# Residue by residue: a minibinder against a Bacteroidota CoA-binding domain-containing protein

The target is a CoA-binding domain-containing protein from Bacteroidota.

Target sequence: MKRTLIIGASVNPSRYANIAANKLVAFGHQILLLGLKKGTLLGETIQTEKVNWENVDTVTLYINPTRQPEYYDYIISLNPKRVIFNPGTENAEFQSILLSKNIIPVEACTLVMLVTGQY

Starting binder, a minibinder of 78 residues: AEEEAFDDLSDEEREEEREMRRRIKRYMRKELKKLKKKAKNGGDESVVKILKKLRKLFPFMFPDDEDEEELELWEFSA

Backbone model:
Amino acid sequence: MKRTLIIGASVNPSRYANIAANKLVAFGHQILLLGLKKGTLLGETIQTEKVNWENVDTVTLYINPTRQPEYYDYIISLNPKRVIFNPGTENAEFQSILLSKNIIPVEACTLVMLVTGQY
Amino acid sequence: AEEEAFDDLSDEEREEEREMRRRIKRYMRKELKKLKKKAKNGGDESVVKILKKLRKLFPFMFPDDEDEEELELWEFSA
Repeated sequence: MKRTLIIGASVNPSRYANIAANKLVAFGHQILLLGLKKGTLLGETIQTEKVNWENVDTVTLYINPTRQPEYYDYIISLNPKRVIFNPGTENAEFQSILLSKNIIPVEACTLVMLVTGQY
Repeated sequence: AEEEAFDDLSDEEREEEREMRRRIKRYMRKELKKLKKKAKNGGDESVVKILKKLRKLFPFMFPDDEDEEELELWEFSA
């Protein structure tokens, strides 16, 4: 079980972040949700503020690179083991920063990792 | 009408999902090639099941032609 923060969470079922939340829970992972609009998904509240969560194993990004800089310090402060850059969210600057803090940047699709047993 | 509001994404949100879809196509092209090679050569049932799950998650990656027919054939032969 890997406690996972989804950044870019949405109640909209057509968005990949929503699909990923459903699959993470189906595979037995705890989810934490941060997004632009408050809501409820899989019994969890989508927070619109940066909550200081404890014991975050994985952060998975569903926000494009231009929106990521405001999250750099926050994600580092959570001290996750890894940050997953889903396709379309790749950010060389942030990946370099994460490496300097001993946080593993992973360029991969969360849904594919789950289905293939690589999560 | 109200349920269609979930599909009424902002222009920015639509572009984000389109870009993500384009990048998933690029990423998945490599993954599908590896998985199809393993399924074709070894007939591994668990690889075929993985390909079926990926088809369900990303239907736009599986055109109606060769890839879908190959998956269906391997499923029947397992």

Every structure and binding effect described here was computed, not measured.

## Helix 1 beside target R15 and Y16

The variant E17->P changed one residue in the binder's first helix, and predicted affinity fell. In the parent sequence, E17 packed against target R15 and Y16 and formed a salt bridge with R15. P17 kept only the packing on R15. The modelled pose also shifted: binder E13 lost its own salt bridge with R15, and M20 lost its packing on Y16. Proline carries no charge and fits poorly inside a helix, which probably accounts for the drop. The parent sequence was kept.

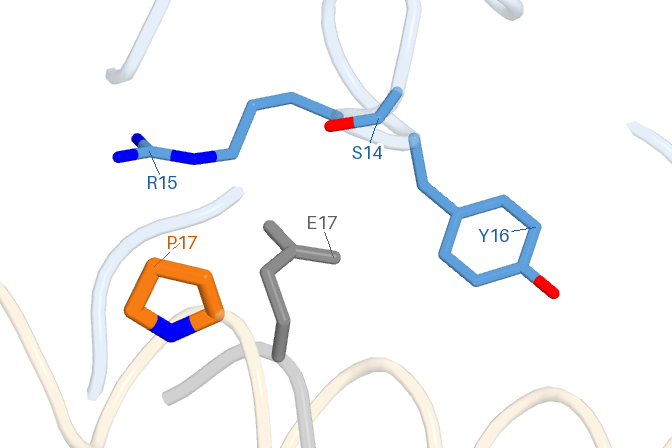
Close-up of E17->P, with the old side chain in gray, the new one in orange, and target residues S14, R15 and Y16 in blue. Each close-up shows one of several predicted models, with close polar atoms joined by dashes; the discussion ignores those that don't recur across predictions.

The variant E17->K/M20->Q made two substitutions on the same helix, and the calculation showed essentially no change. K17 had no steady contact with the target, plausibly because its positive charge does not suit a neighbor like R15. Q20 still packed on Y16 but gave up the parent methionine's contact with Y62. Elsewhere, binder E31 began packing on V112 and formed a hydrogen bond to Q118, which may have offset the losses. Because the substitutions were made together, their separate effects are unknown. Neither was carried forward.

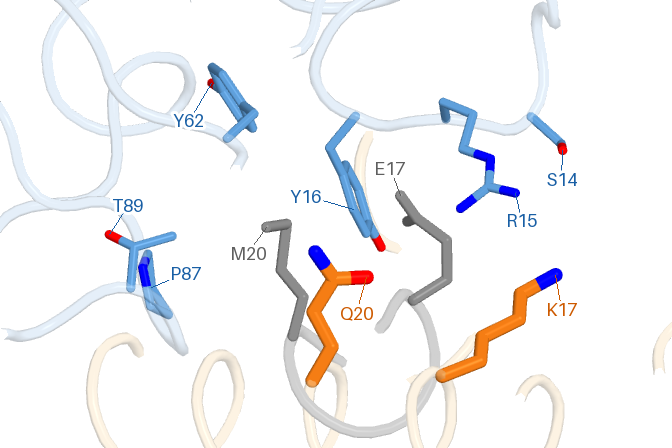
Close-up of M20->Q and E17->K near target residues S14, R15, Y16, Y62, P87 and T89.

## The middle of helix 1, facing target P87

The variant E12->A/I24->K was disfavored by the calculation. In the parent sequence, E12 had no steady contact with the target, while I24 packed on Y16 and P87. The variant's modelled pose was too uncertain for its new contacts to be read. One plausible reason for the loss is that lysine put a charge where a nonpolar side chain had sat against Y16 and P87, but the pair does not separate that from any effect of E12->A. The parent sequence stayed in place.

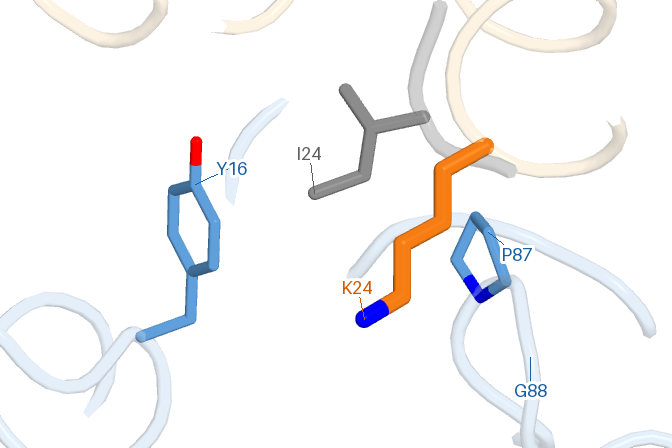
Close-up of I24->K near target residues Y16, P87 and G88.

The variant R21->L/Y27->D, one helical stretch further along, came out far behind in the prediction. R21 had made only a slight contact with Y16. Y27 was much more involved, packing on P87, A108, C109 and V112. Again, no reliable pose was available for the variant. Aspartate is small and charged, so it would be expected to replace tyrosine poorly on this largely nonpolar surface. That inference points to position 27 without proving it, since R21 changed too. Both substitutions were dropped.

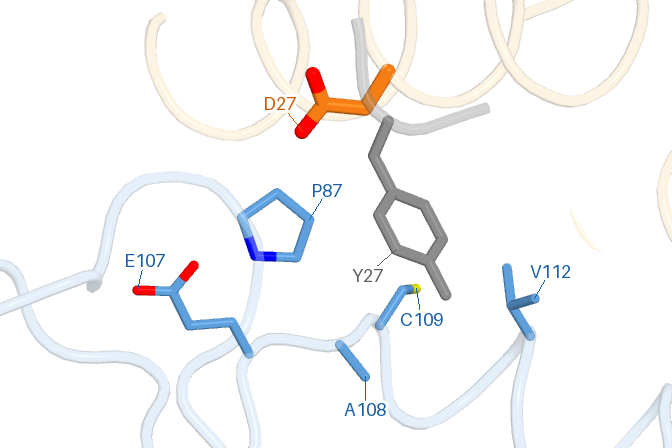
Close-up of Y27->D near target residues P87, E107, A108, C109 and V112.

## The N-terminal loop and helix 2

The variant F6->Y/K53->F paired a loop residue with one in the second helix, and computed binding went down. F6 had packed on target V11 and N12, and its backbone had formed a hydrogen bond to N12. K53 had packed on V115. The model did not place the variant reliably, so the parent contacts alone cannot explain the result, nor can they show which substitution mattered. The parent sequence was retained.

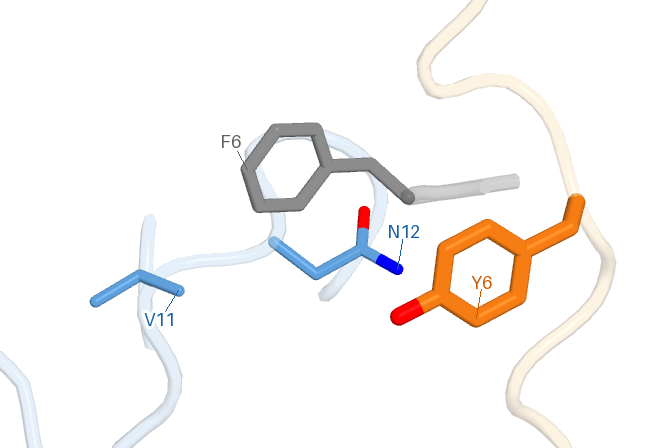
Close-up of F6->Y, laid onto the earlier design's pose, near target residues V11 and N12.

## The charged patch around target R15, L36 and R67

The variant E13->Y, a single substitution in helix 1, was favored by the calculation. E13 had packed on R15 and formed a salt bridge with it. Y13 gave up that pairing, packing instead on L36 and R67 and forming a hydrogen bond to R67. The pose shifted as well. Binder E16 now packed on R67, and R21 packed on Y16 while its side chain formed a hydrogen bond to the backbone of S14. In exchange, M20 lost its packing on Y16, and F58 lost its packing on Y16 and V112. An aromatic ring with a hydroxyl can serve both a nonpolar and a polar neighbor, a likely reason for the gain. E13->Y was carried forward into the parent sequence.

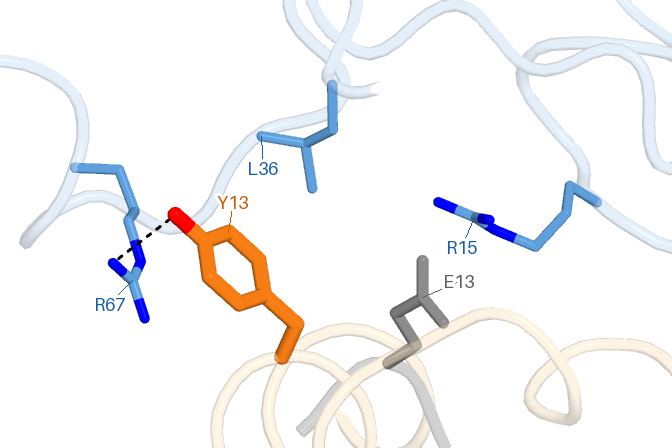
Close-up of E13->Y near target residues R15, L36 and R67.

The variant E17->Y returned to position 17, now with Y13 in place, and came out behind in the prediction. E17 had packed on R15 and formed a salt bridge with it. Y17 still packed on R15, and its side chain formed a hydrogen bond to the backbone of S14, but R21 lost its own hydrogen bond there. Binder F60 gained packing on I19. The missing negative charge opposite R15 is the likeliest cost. E17 was kept.

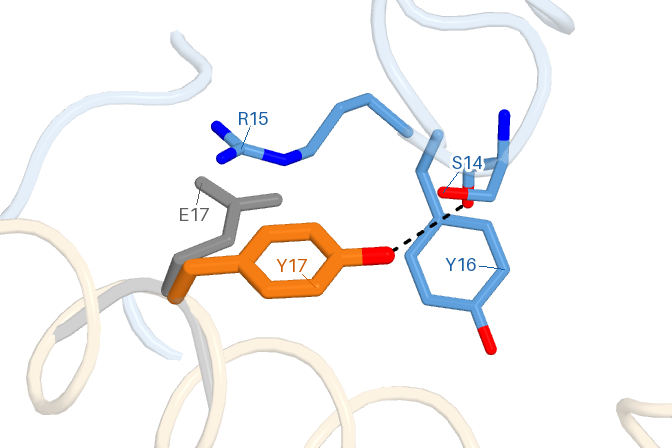
Close-up of E17->Y near target residues S14, R15 and Y16.

The variant R21->H/M28->I left predicted affinity about where it was. H21 still packed on Y16 and formed a hydrogen bond to it, replacing R21's hydrogen bond to the S14 backbone. I28 made only slight contact with V112, whereas M28 had packed on C109, L111 and V112. E17 gained a hydrogen bond to the backbone of Y16, while E31 lost V112 and F58 lost K23 and V115. With contacts both gained and lost, the result may reflect compensation, and the pair cannot be divided. The parent sequence was unchanged.

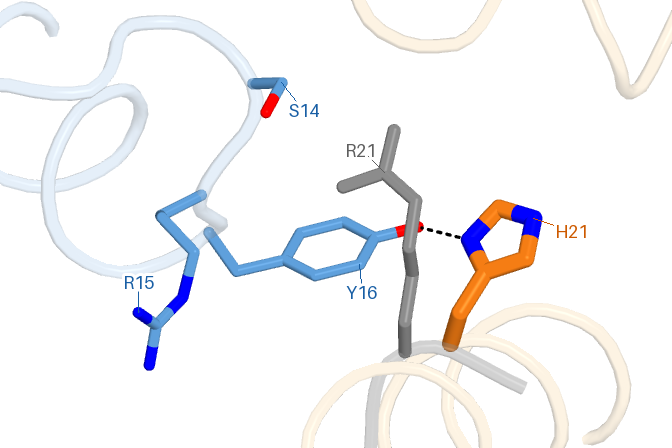
Close-up of R21->H near target residues S14, R15 and Y16.

The variant D8->E, in the loop before helix 1, saw predicted affinity fall. D8 had formed a salt bridge with R15, but E8 had no steady contact with the target. R21 also lost its hydrogen bond to the S14 backbone, although M20 gained packing on I63. Both residues are acids, so the longer side chain, not the charge, is the probable problem. D8 stayed.

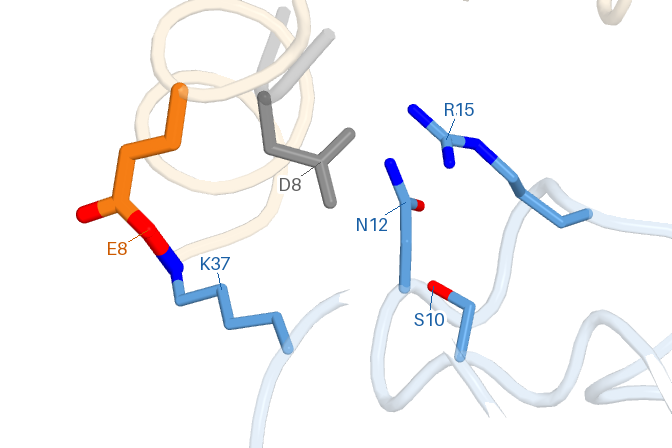
Close-up of D8->E near target residues S10, N12, R15 and K37.

## Target R67 and the loop after helix 2

The variant E12->D/F58->M was scarcely distinguishable from the parent sequence in computed binding. E12 had formed a salt bridge with R67, which D12 only grazed. F58 had packed on K23, L111 and V115, whereas M58 kept no steady contact. The pose shifted: F6 packed on N12, M20 packed on Y16, and E17 formed a hydrogen bond to the backbone of Y16. Against that, E16 lost R67, M28 lost L111, and R21 lost its hydrogen bond to the S14 backbone. The new contacts may have made up for the old ones. Neither substitution was carried forward.

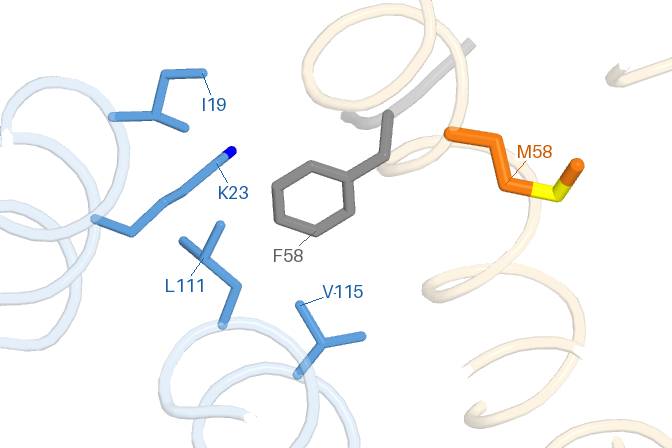
Close-up of F58->M near target residues I19, K23, L111 and V115.

The variant E16->Y/I24->R was strongly disfavored by the calculation. E16 had packed on N64 and R67 and formed a salt bridge with R67. I24 had packed on Y16, Y62 and P87. The variant's pose could not be trusted, so its contacts remain unknown. The substitutions removed a negative charge near R67 and added a positive one among mostly nonpolar contacts. Either could plausibly have hurt, and the pair does not say which did. The parent sequence was kept.

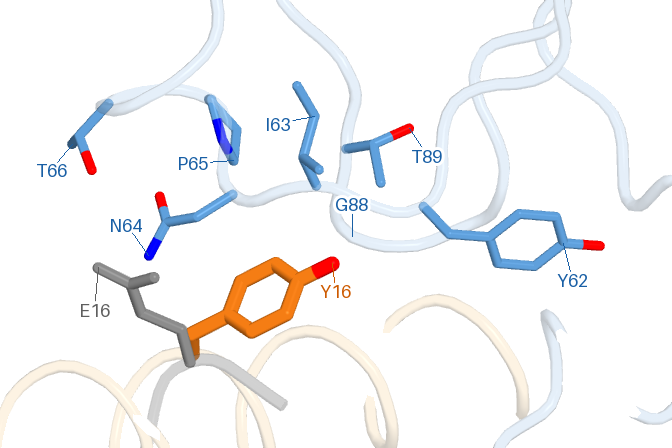
Close-up of E16->Y near target residues Y62, I63, N64, P65, T66, G88 and T89.

## Helix 2 against target V115 and T116

The variant I50->A/L54->F came out ahead in the prediction. I50 had made slight contact with V115 and T116, and A50 only grazed V115. F54 packed on V115, as L54 had. On helix 1, M28 gained packing on Y16. Phenylalanine's larger nonpolar surface may suit V115, but the contacts changed little and do not settle which substitution helped. Both were carried forward.

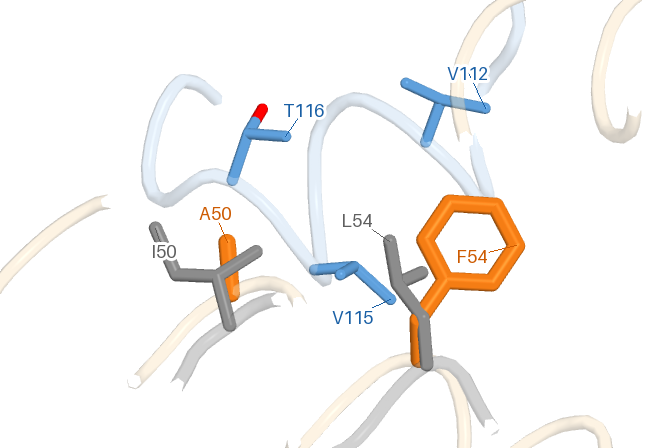
Close-up of L54->F and I50->A near target residues V112, V115 and T116.

The variant R23->K/A50->K made no real difference to computed binding. R23 had packed on P87 and G88 and formed a salt bridge with E90. K23 kept the packing but lost the salt bridge. K50 packed on T116, and K53 gained packing on F27. These additions may have balanced the lost charge pairing. The parent sequence stayed as it was.

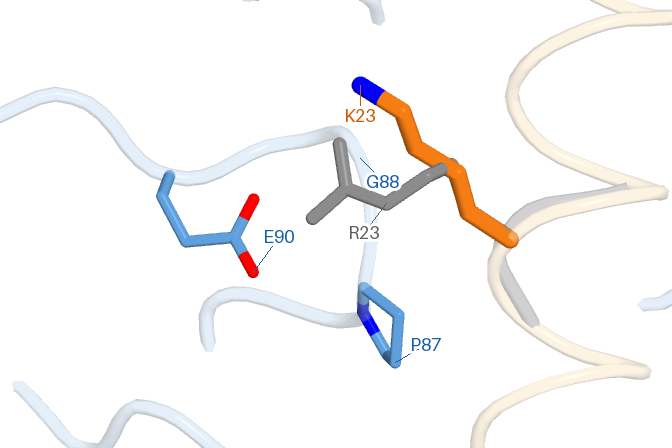
Close-up of R23->K near target residues P87, G88 and E90.

## The chain start, the loop after helix 2, and both helices again

In the variant A1->S/M61->L, computed binding went up. The contacts offer little explanation. Residue 1 had no steady contact before or after, and L61 lost even the slight touch M61 had made with Y16. The one recorded gain was M28 packing on V112. Both substitutions were carried forward, with their separate effects unresolved.

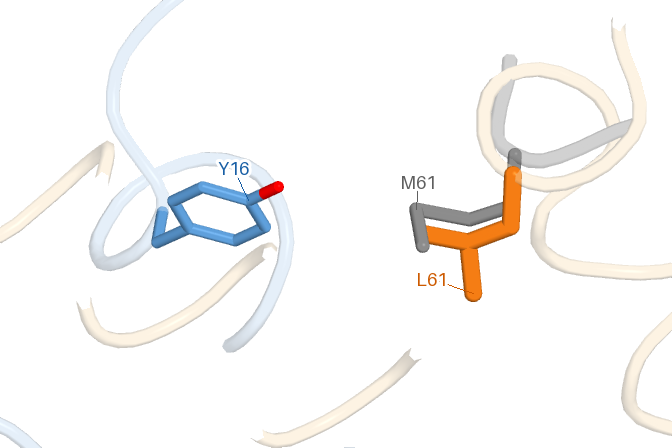
Close-up of M61->L near target residue Y16.

For the variant R14->K/I24->T, predicted affinity fell. Neither R14 nor K14 had a steady contact with the target. I24 had packed on Y16, Y62 and P87, and T24 kept only Y16. M20 gained packing on I63 and G88. Threonine is smaller and more polar than isoleucine, which probably explains the narrower contact, though R14->K was not tested apart. The parent sequence was retained.

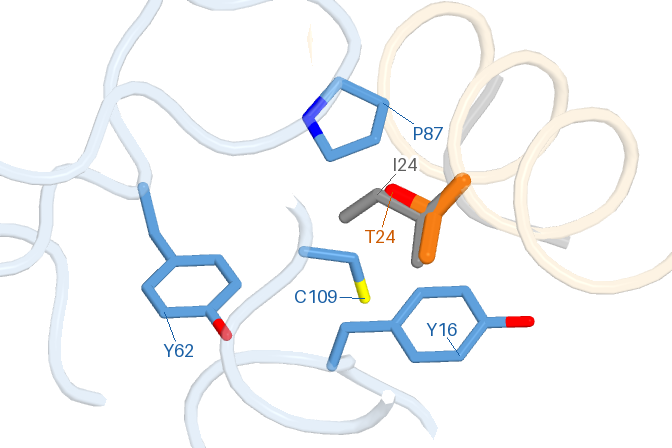
Close-up of I24->T near target residues Y16, Y62, P87 and C109.

The variant K53->A/F62->N ended level with the parent sequence in the calculation. K53 had packed on V115, while A53 barely reached it. Position 62 had no steady contact with either side chain. E16 gained packing on R67, and M28 lost V112. The small net change suggests that K53's packing contributed little here, although the paired substitution leaves some doubt. Neither was adopted.

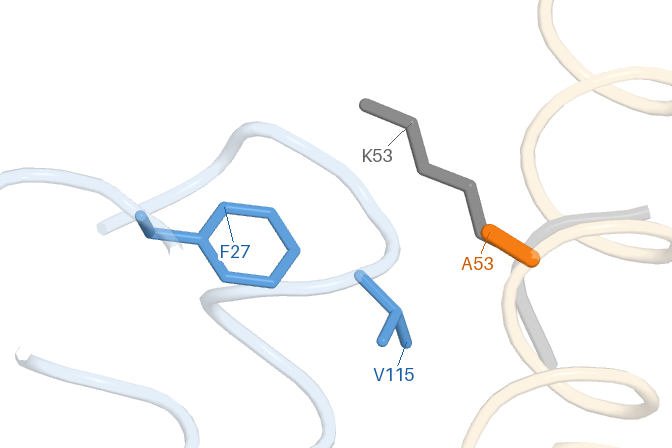
Close-up of K53->A near target residues F27 and V115.

The overall best design was therefore the variant that added A1->S/M61->L to E13->Y and I50->A/L54->F. Its computed binding was far ahead of the starting binder's.

Final binder: SEEEAFDDLSDEYREEEREMRRRIKRYMRKELKKLKKKAKNGGDESVVKALKKFRKLFPFLFPDDEDEEELELWEFSA

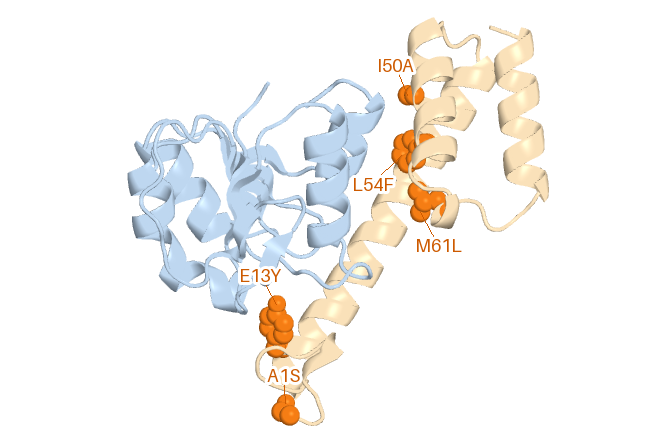
The whole final complex, with the target in pale blue, the binder in pale orange, and the side chains that differ from the start as orange spheres.

## What this target wants from a binder

The predictions favor a helix 1 with an acidic and aromatic side facing the target's basic residues. Y13 is the clearest lesson: tested alone, it was favored over glutamate, and in the final model it packs on L36. D8 was favored over the longer glutamate, and its modelled salt bridge is now with K37. At position 17, glutamate beside R15 was favored over proline and tyrosine, yet lysine paired with M20->Q cost nothing overall, so the acid is preferred, not proven essential. E16 pairs with R67 in the model and is worth keeping, but its only test was a joint one.

Further along, I24 packs on Y16, Y62 and P87, while Y27 packs on P87, C109 and V112. Lysine, arginine and threonine at 24, and aspartate at 27, all appeared in disfavored variants. Each had a partner substitution, but the pattern supports a nonpolar side chain at 24 and a large aromatic one at 27.

On helix 2, F54 against V115 belongs to a favored pair. Positions 21, 23, 50, 53 and 58 each accepted a substitution in some pair without a clear predicted change, so they look more forgiving. The main things to avoid are proline within helix 1, charge at position 24 or 27, and the loss of acids near R15 and R67 unless, as with Y13, new contacts replace them.